# Mutations in a minibinder against Diaporthe SSCRP

The target was the SSCRP protein from Diaporthe, possibly a single domain of it.

Target sequence: MHTLIFAHLILVQLGVTATRSPLKRELDKVVCRIPGYDHANKGTVEDGIAYLRGHDPQEVDVCHQPGGGGCPSRVSCDKSAAIYVCNDDPDHDKTLGLSDVADRAQSILDTEGCVWHPSTSHVVQGQAFDDGGWNVIVGIKNGDSC

Starting binder sequence: MLTEEEEEKKERKLRILAGFIENTSREMRELEENGKLTDEVRKRYIDYLIYLSERYVEVAALDQ

Folding the sequences together gives this model.
Amino acid sequence: MHTLIFAHLILVQLGVTATRSPLKRELDKVVCRIPGYDHANKGTVEDGIAYLRGHDPQEVDVCHQPGGGGCPSRVSCDKSAAIYVCNDDPDHDKTLGLSDVADRAQSILDTEGCVWHPSTSHVVQGQAFDDGGWNVIVGIKNGDSC
Amino acid sequence: MLTEEEEEKKERKLRILAGFIENTSREMRELEENGKLTDEVRKRYIDYLIYLSERYVEVAALDQ
């Protein structure tokens, strides 16, 4: 009985250490602190998410690019806090729902490593991939503004 | 063992990831050529390339 309790405590500590590593990356399709983008005000991004969910029409067309890797289409921007959608597929255009784009943006905000507090407000920056062959970026692309 | 359809989806995912890696590497080289690849910017690019490579290995290991 004491041995099981002791082994349980050890496994909990090891589990905490292990969850910081490749397993967490495998389970999350979100990556934080990507290159080429600065962070954005979290509250303003939340306003952008609400804008996308309420938008009419909901459909957005995202063109493909040879070589893949997406040319971000900026679907929301206010006070240099932007939401971009990118088509991963090098061969096929996509039509996406803006509420689906908003859901992926929200998953970035829900990822602990993508949100931080440098001074008086929370900021966010990250990228969320979808199995449908597209991704969402939250932040502001270097050189972009609104 | 993967079906023919599953193998095609796997191959497409690998092509997409290879494209991301190549585009990211090209961006980093362009910054270096223009004298804009600071140590901090380099670290962010390297970390992202590592992430993409790990995703590539994950997808490549999808076989039954």

All structures and binding effects described here were predicted by computation, and none was measured experimentally.

## R44Y and Y51V

Together, the binder mutations R44Y and Y51V were predicted to be severely damaging. In the starting design, R44 hydrogen-bonded to the target backbone at R33, I34 and Y37, while Y51 lay against target V31 and F129. The variant could not be placed reliably on the target. Losing either arginine's hydrogen bonds or the ring at position 51 might have contributed.

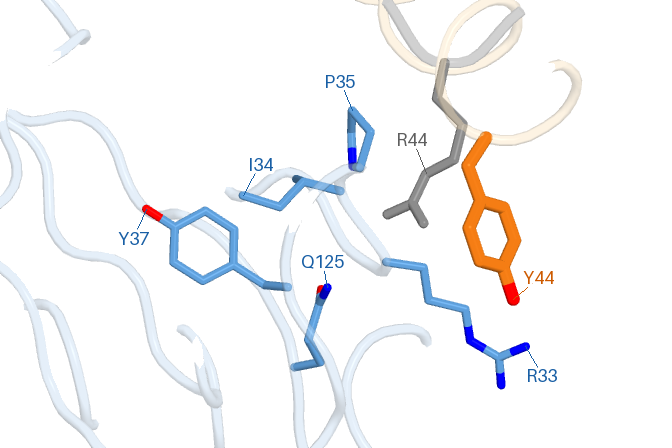
R44Y is shown near target R33, I34, P35 and Y37, with the old side chain gray, the new one orange and target residues blue. In every panel, a dashed line is a polar contact in that particular model; only those that persist from model to model count as bonds in the text.

## R12K and N23K

The predicted effect of R12K with N23K was positive. Binder R12 had only grazed target D89, whereas K12 formed a salt bridge with it. Binder N23 had hydrogen-bonded to the backbone of target G68, but K23 merely brushed that loop. The binder also shifted, and its R44 lost hydrogen bonds to target R33 and I34.

The new charge pair may have outweighed these losses, although neither mutation was tested alone. Both were carried forward in the best design so far.

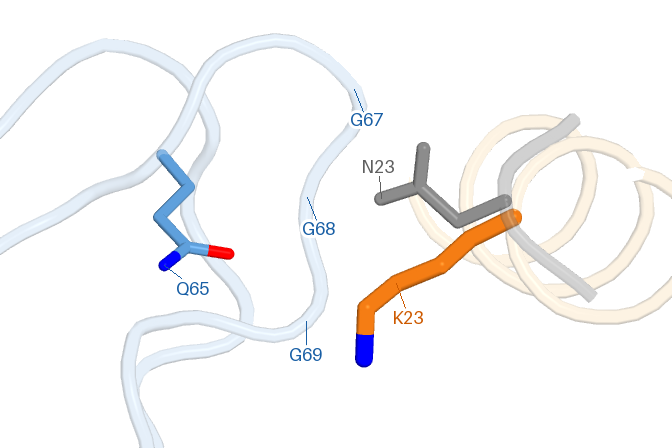
N23K is shown beside target Q65, G67, G68 and G69.

## Y51A

Y51A was predicted to be damaging and was not kept. The tyrosine, on the binder's second helix, had reached both V31 and F129 on the target's strands. Alanine retained only V31, and the binder moved, regaining a hydrogen bond to target I34 but losing a salt bridge to target D91. A methyl group probably covered too little of this hydrophobic surface.

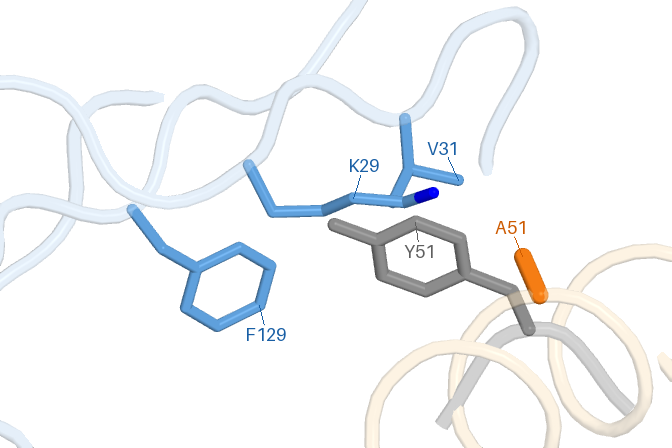
Y51A is shown with target K29, V31 and F129.

## K13Y

On the first helix, K13Y was predicted to be advantageous. Both side chains rested against target L27, but an aromatic ring plausibly suited that leucine better than a flexible, charged lysine did. The binder also repositioned, so that its K9 lay against target L23 and L27 and paired with target D131, while its R15 lost the salt bridge to target D91.

Part of the benefit may therefore have arisen away from the mutated residue. K13Y joined R12K and N23K in the best design so far.

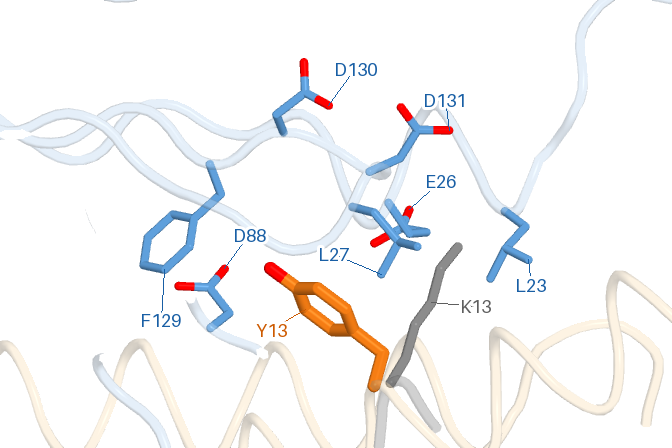
K13Y is shown among target L23, L27, F129 and D131.

## Y45W and R55K

Combining Y45W with R55K had a strongly negative predicted effect. On the second helix, Y45 had leaned on target P35, and R55 had hydrogen-bonded to the backbone of target E26 and L27 while lying along target K29. No dependable bound arrangement emerged, so there were no new contacts to explain the result. The pair was dropped.

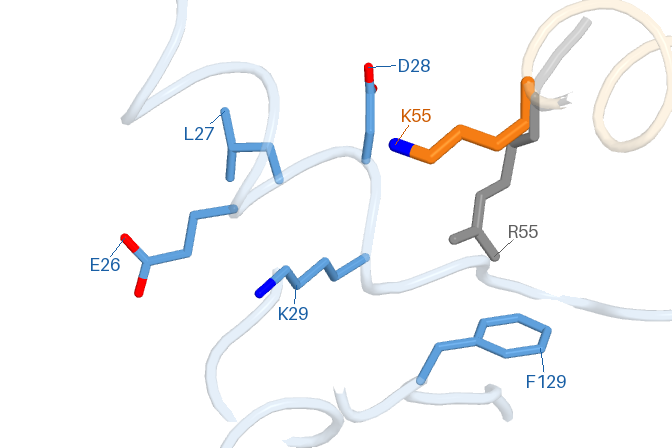
R55K is shown near target E26, L27, D28 and K29.

## L62I

L62I was predicted to be tolerated, with no clear gain, and was not adopted. From the loop at the binder's end, both leucine and isoleucine met target P22, L23 and E26. This patch apparently accepted either branching pattern.

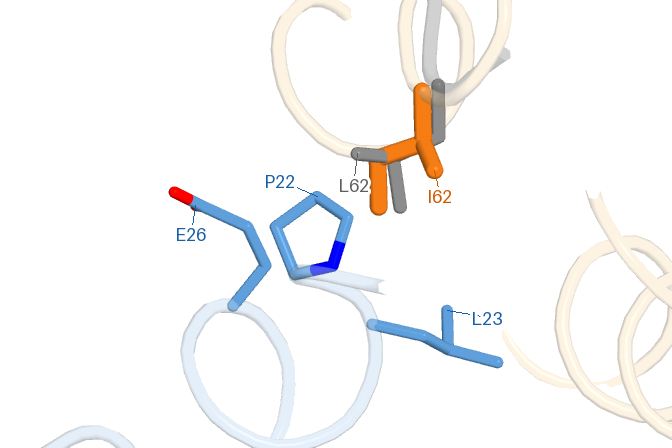
L62I is shown against target P22, L23 and E26.

## Y51L

For Y51L, the predicted effect was negative, and tyrosine stayed. Leucine contacted target V31, just as tyrosine did in the best design so far, so the contacts did not explain the decline. Taken with Y51A, it suggested a preference for tyrosine's broad ring over smaller aliphatic groups.

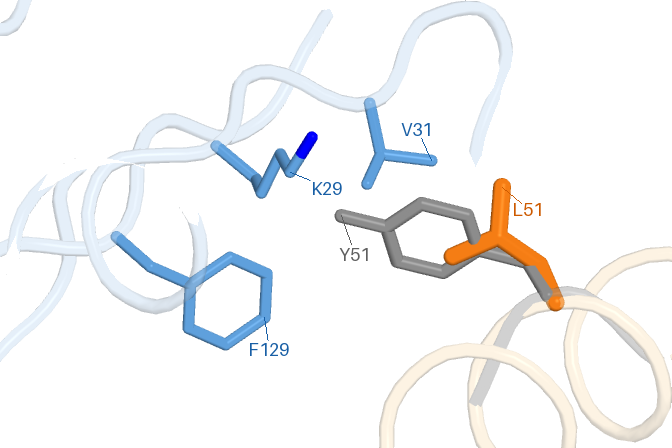
Y51L is shown beside target K29, V31 and F129.

## K12R and L62V

The variant with K12R and L62V was predicted to be tolerated but was not retained. Valine kept leucine's contacts with target P22, L23 and E26. Arginine gave up the salt bridge to target D89, and binder Y48 lost contact with target V31.

Lysine had also been close to the positive target K94, so relief of repulsion may have offset the losses. This result cautioned against crediting the earlier gain to the K12 salt bridge alone.

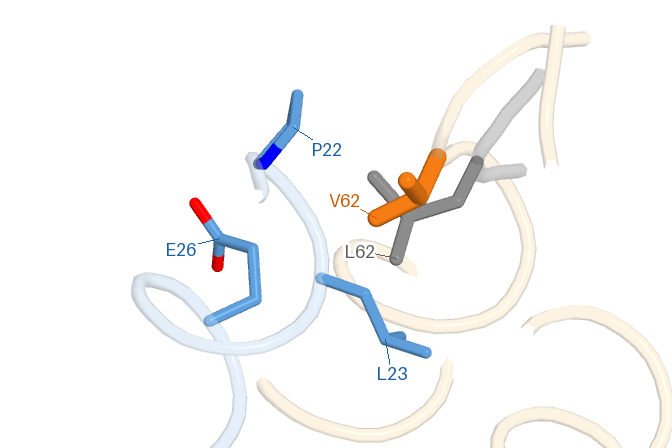
L62V is shown with target P22, L23 and E26.

## F20L

F20L had an essentially neutral predicted effect and was left out. Phenylalanine on the first helix had spanned target G69, D88 and F129, whereas leucine reached only F129. Binder R55 also lost its hydrogen bond to target L27. The ring's wider coverage seemed dispensable.

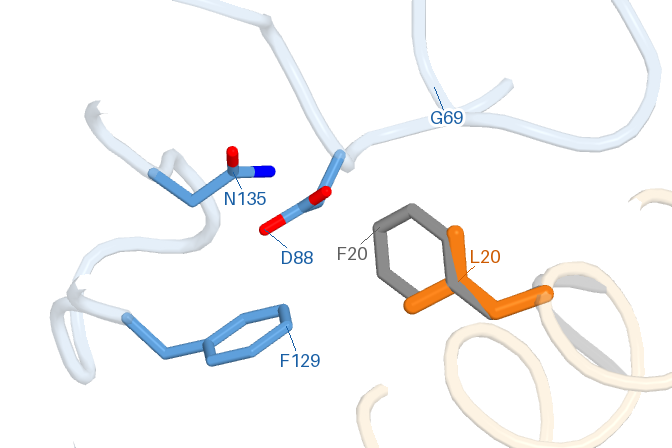
F20L is shown near target G69, D88 and F129.

## R55K

On its own, R55K was predicted to be severely damaging and was discarded. Lysine traded arginine's hydrogen bonds to the backbone of target E26 and L27 for a salt bridge with E26, and placed its charge near the positive target K29. Contacts between binder K9 and target L23, and between binder L62 and target E26, disappeared too.

Preserving charge was not enough. Arginine's flat guanidinium group can donate hydrogen bonds to neighboring backbone carbonyls at once, a geometry that lysine probably could not reproduce here.

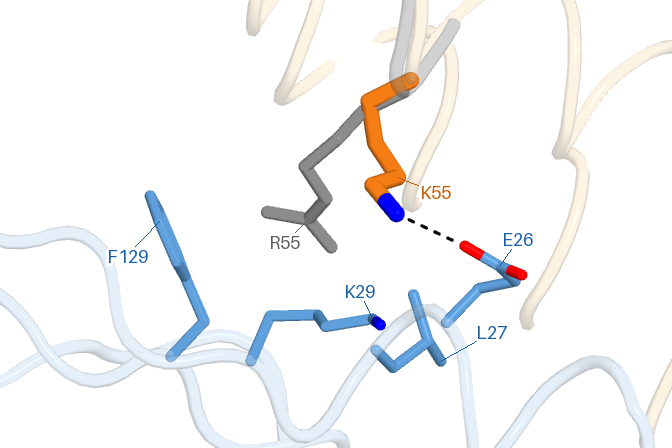
R55K is shown with target E26, L27, K29 and F129.

## E7Q

E7Q was predicted to be tolerated. Neither side chain at this first-helix position made lasting contact with the target, which probably explained why removing the charge mattered little. Glutamate remained.

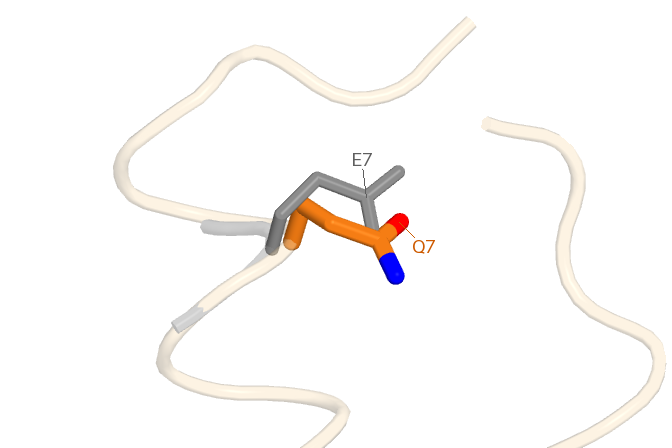
E7Q is shown with no target residue close enough to be drawn.

## K12P and R55K

The predicted effect of K12P with R55K was strongly negative, and neither was kept. Proline lost contact with target D89, while K55 hydrogen-bonded to the target backbone at E26 but not L27. Binder L2 gained contact with target P22, but binder K9 parted from target L27 and binder L62 from target E26. Proline may have disturbed the first helix, although R55K alone had already produced a large decline.

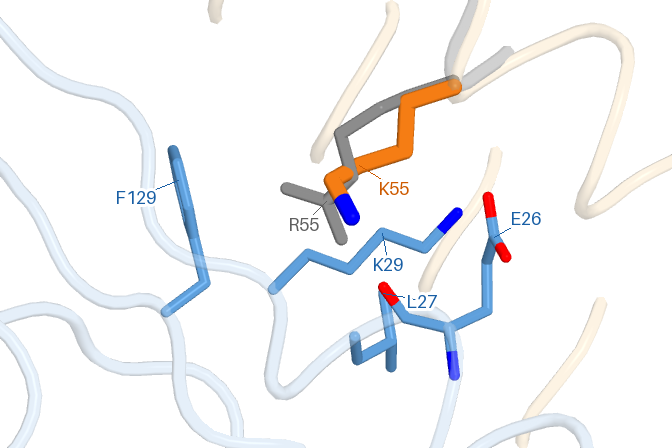
R55K is shown beside target E26, L27 and K29.

## G19V and R55A

G19V paired with R55A was predicted to be highly damaging and was rejected. On the first helix, valine settled against target G67 and G68, where glycine had only skimmed G67. Alanine at position 55 kept none of arginine's contacts. Given the R55K result, that loss was the likelier cause, and valine's own effect remained unknown.

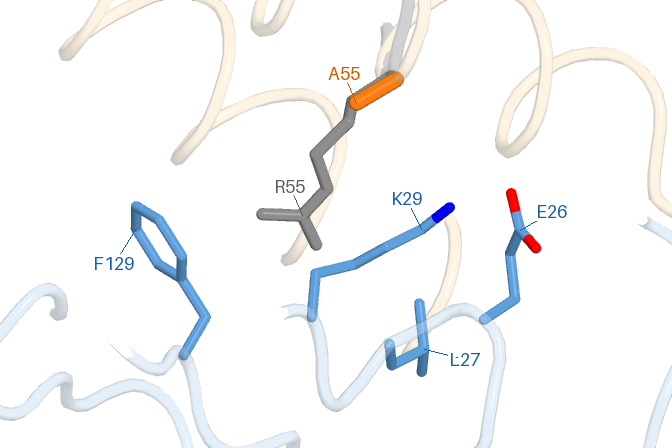
R55A is shown near target E26, L27 and K29.

## F20K

F20K was predicted to be tolerated, without displacing the best design so far. Lysine lost phenylalanine's contact with target G69 but still lay against target D88 and F129, adding a salt bridge to D88. Its hydrocarbon stem may have stood in for the ring, since all the residues tried here reached F129.

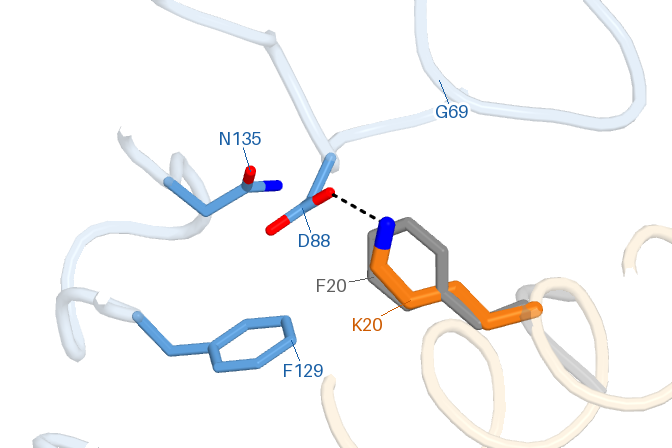
F20K is shown among target G69, D88, F129 and N135.

## R44M and Y45K

Introducing R44M and Y45K gave a strongly negative predicted effect, and both were set aside. Binder R44 had hydrogen-bonded to the backbone of target I34, and binder Y45 had rested on target P35. The variant's placement was too uncertain to assign contacts. Methionine's side chain cannot donate that hydrogen bond, and lysine offers no ring to proline, so either change could have been responsible.

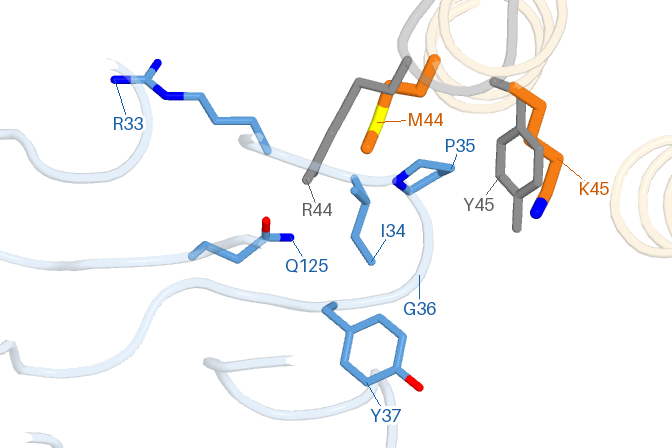
R44M and Y45K are shown along target R33, I34, P35, G36 and Y37.

## V59A

V59A, late in the second helix, was predicted to be damaging, so valine stayed. It had made only glancing contact with target E26 and L27, and alanine made none that persisted. Binder R15 regained its salt bridge to target D91, but binder R55 lost its hydrogen bond to target L27 and binder L62 left target E26. Valine may have helped position its neighbors.

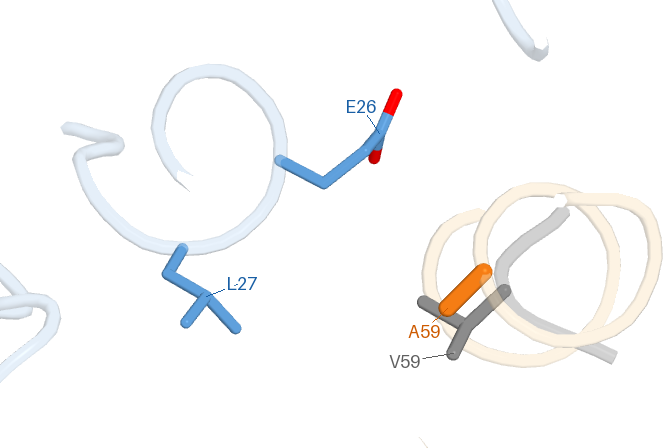
V59A is shown beside target E26 and L27.

## Y45W and R55H

Y45W with R55H was predicted to be severely damaging and was not carried forward. Tryptophan preserved tyrosine's contact with target P35. Histidine still touched target K29 but lacked arginine's hydrogen bonds to the target backbone, probably because it was too short. That pointed toward position 55, though Y45W was never tested alone.

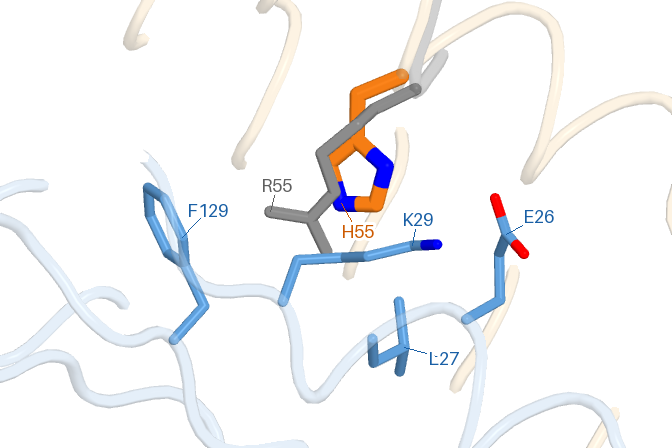
R55H is shown with target E26, L27 and K29.

## The final design and what the target favored

The best design overall carried R12K, K13Y and N23K. It was predicted to bind better than the starting design, with a confidently modelled interface.

Final binder sequence: MLTEEEEEKKEKYLRILAGFIEKTSREMRELEENGKLTDEVRKRYIDYLIYLSERYVEVAALDQ

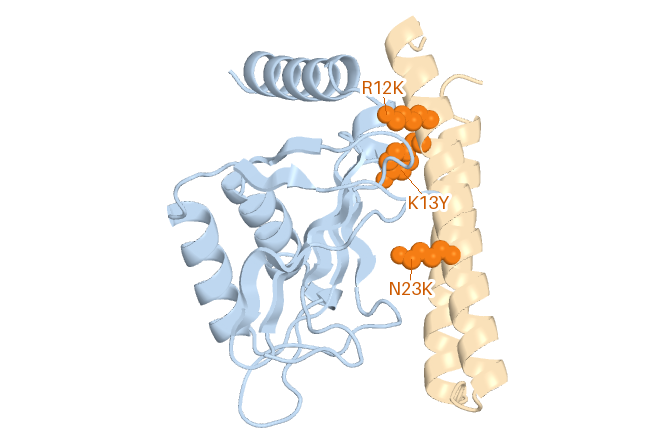
The whole final complex is shown with the target pale blue, the binder pale orange and side chains that differ from the start as orange spheres.

The predictions most clearly favored arginine at binder position 55, donating hydrogen bonds to the target backbone at E26 and L27. On the same helix, they preferred tyrosine at 51 against target V31, and valine over alanine at 59. Binder R44, Y45 and Y48 engaged the target loop around I34 and P35 with a hydrogen-bond donor and aromatic rings, although 44 and 45 were changed only in double mutants and 48 never was.

On the first helix, the predictions favored tyrosine at 13 against target L27, with binder K9 and K12 facing target D131 and D89, though the K12 salt bridge did not appear essential. Position 20 accepted phenylalanine, leucine or lysine against target F129, and loop position 62 accepted leucine, isoleucine or valine. The predictions argued against replacing binder R55, even with lysine, shrinking Y51 or V59, or giving up R44 and Y45 together.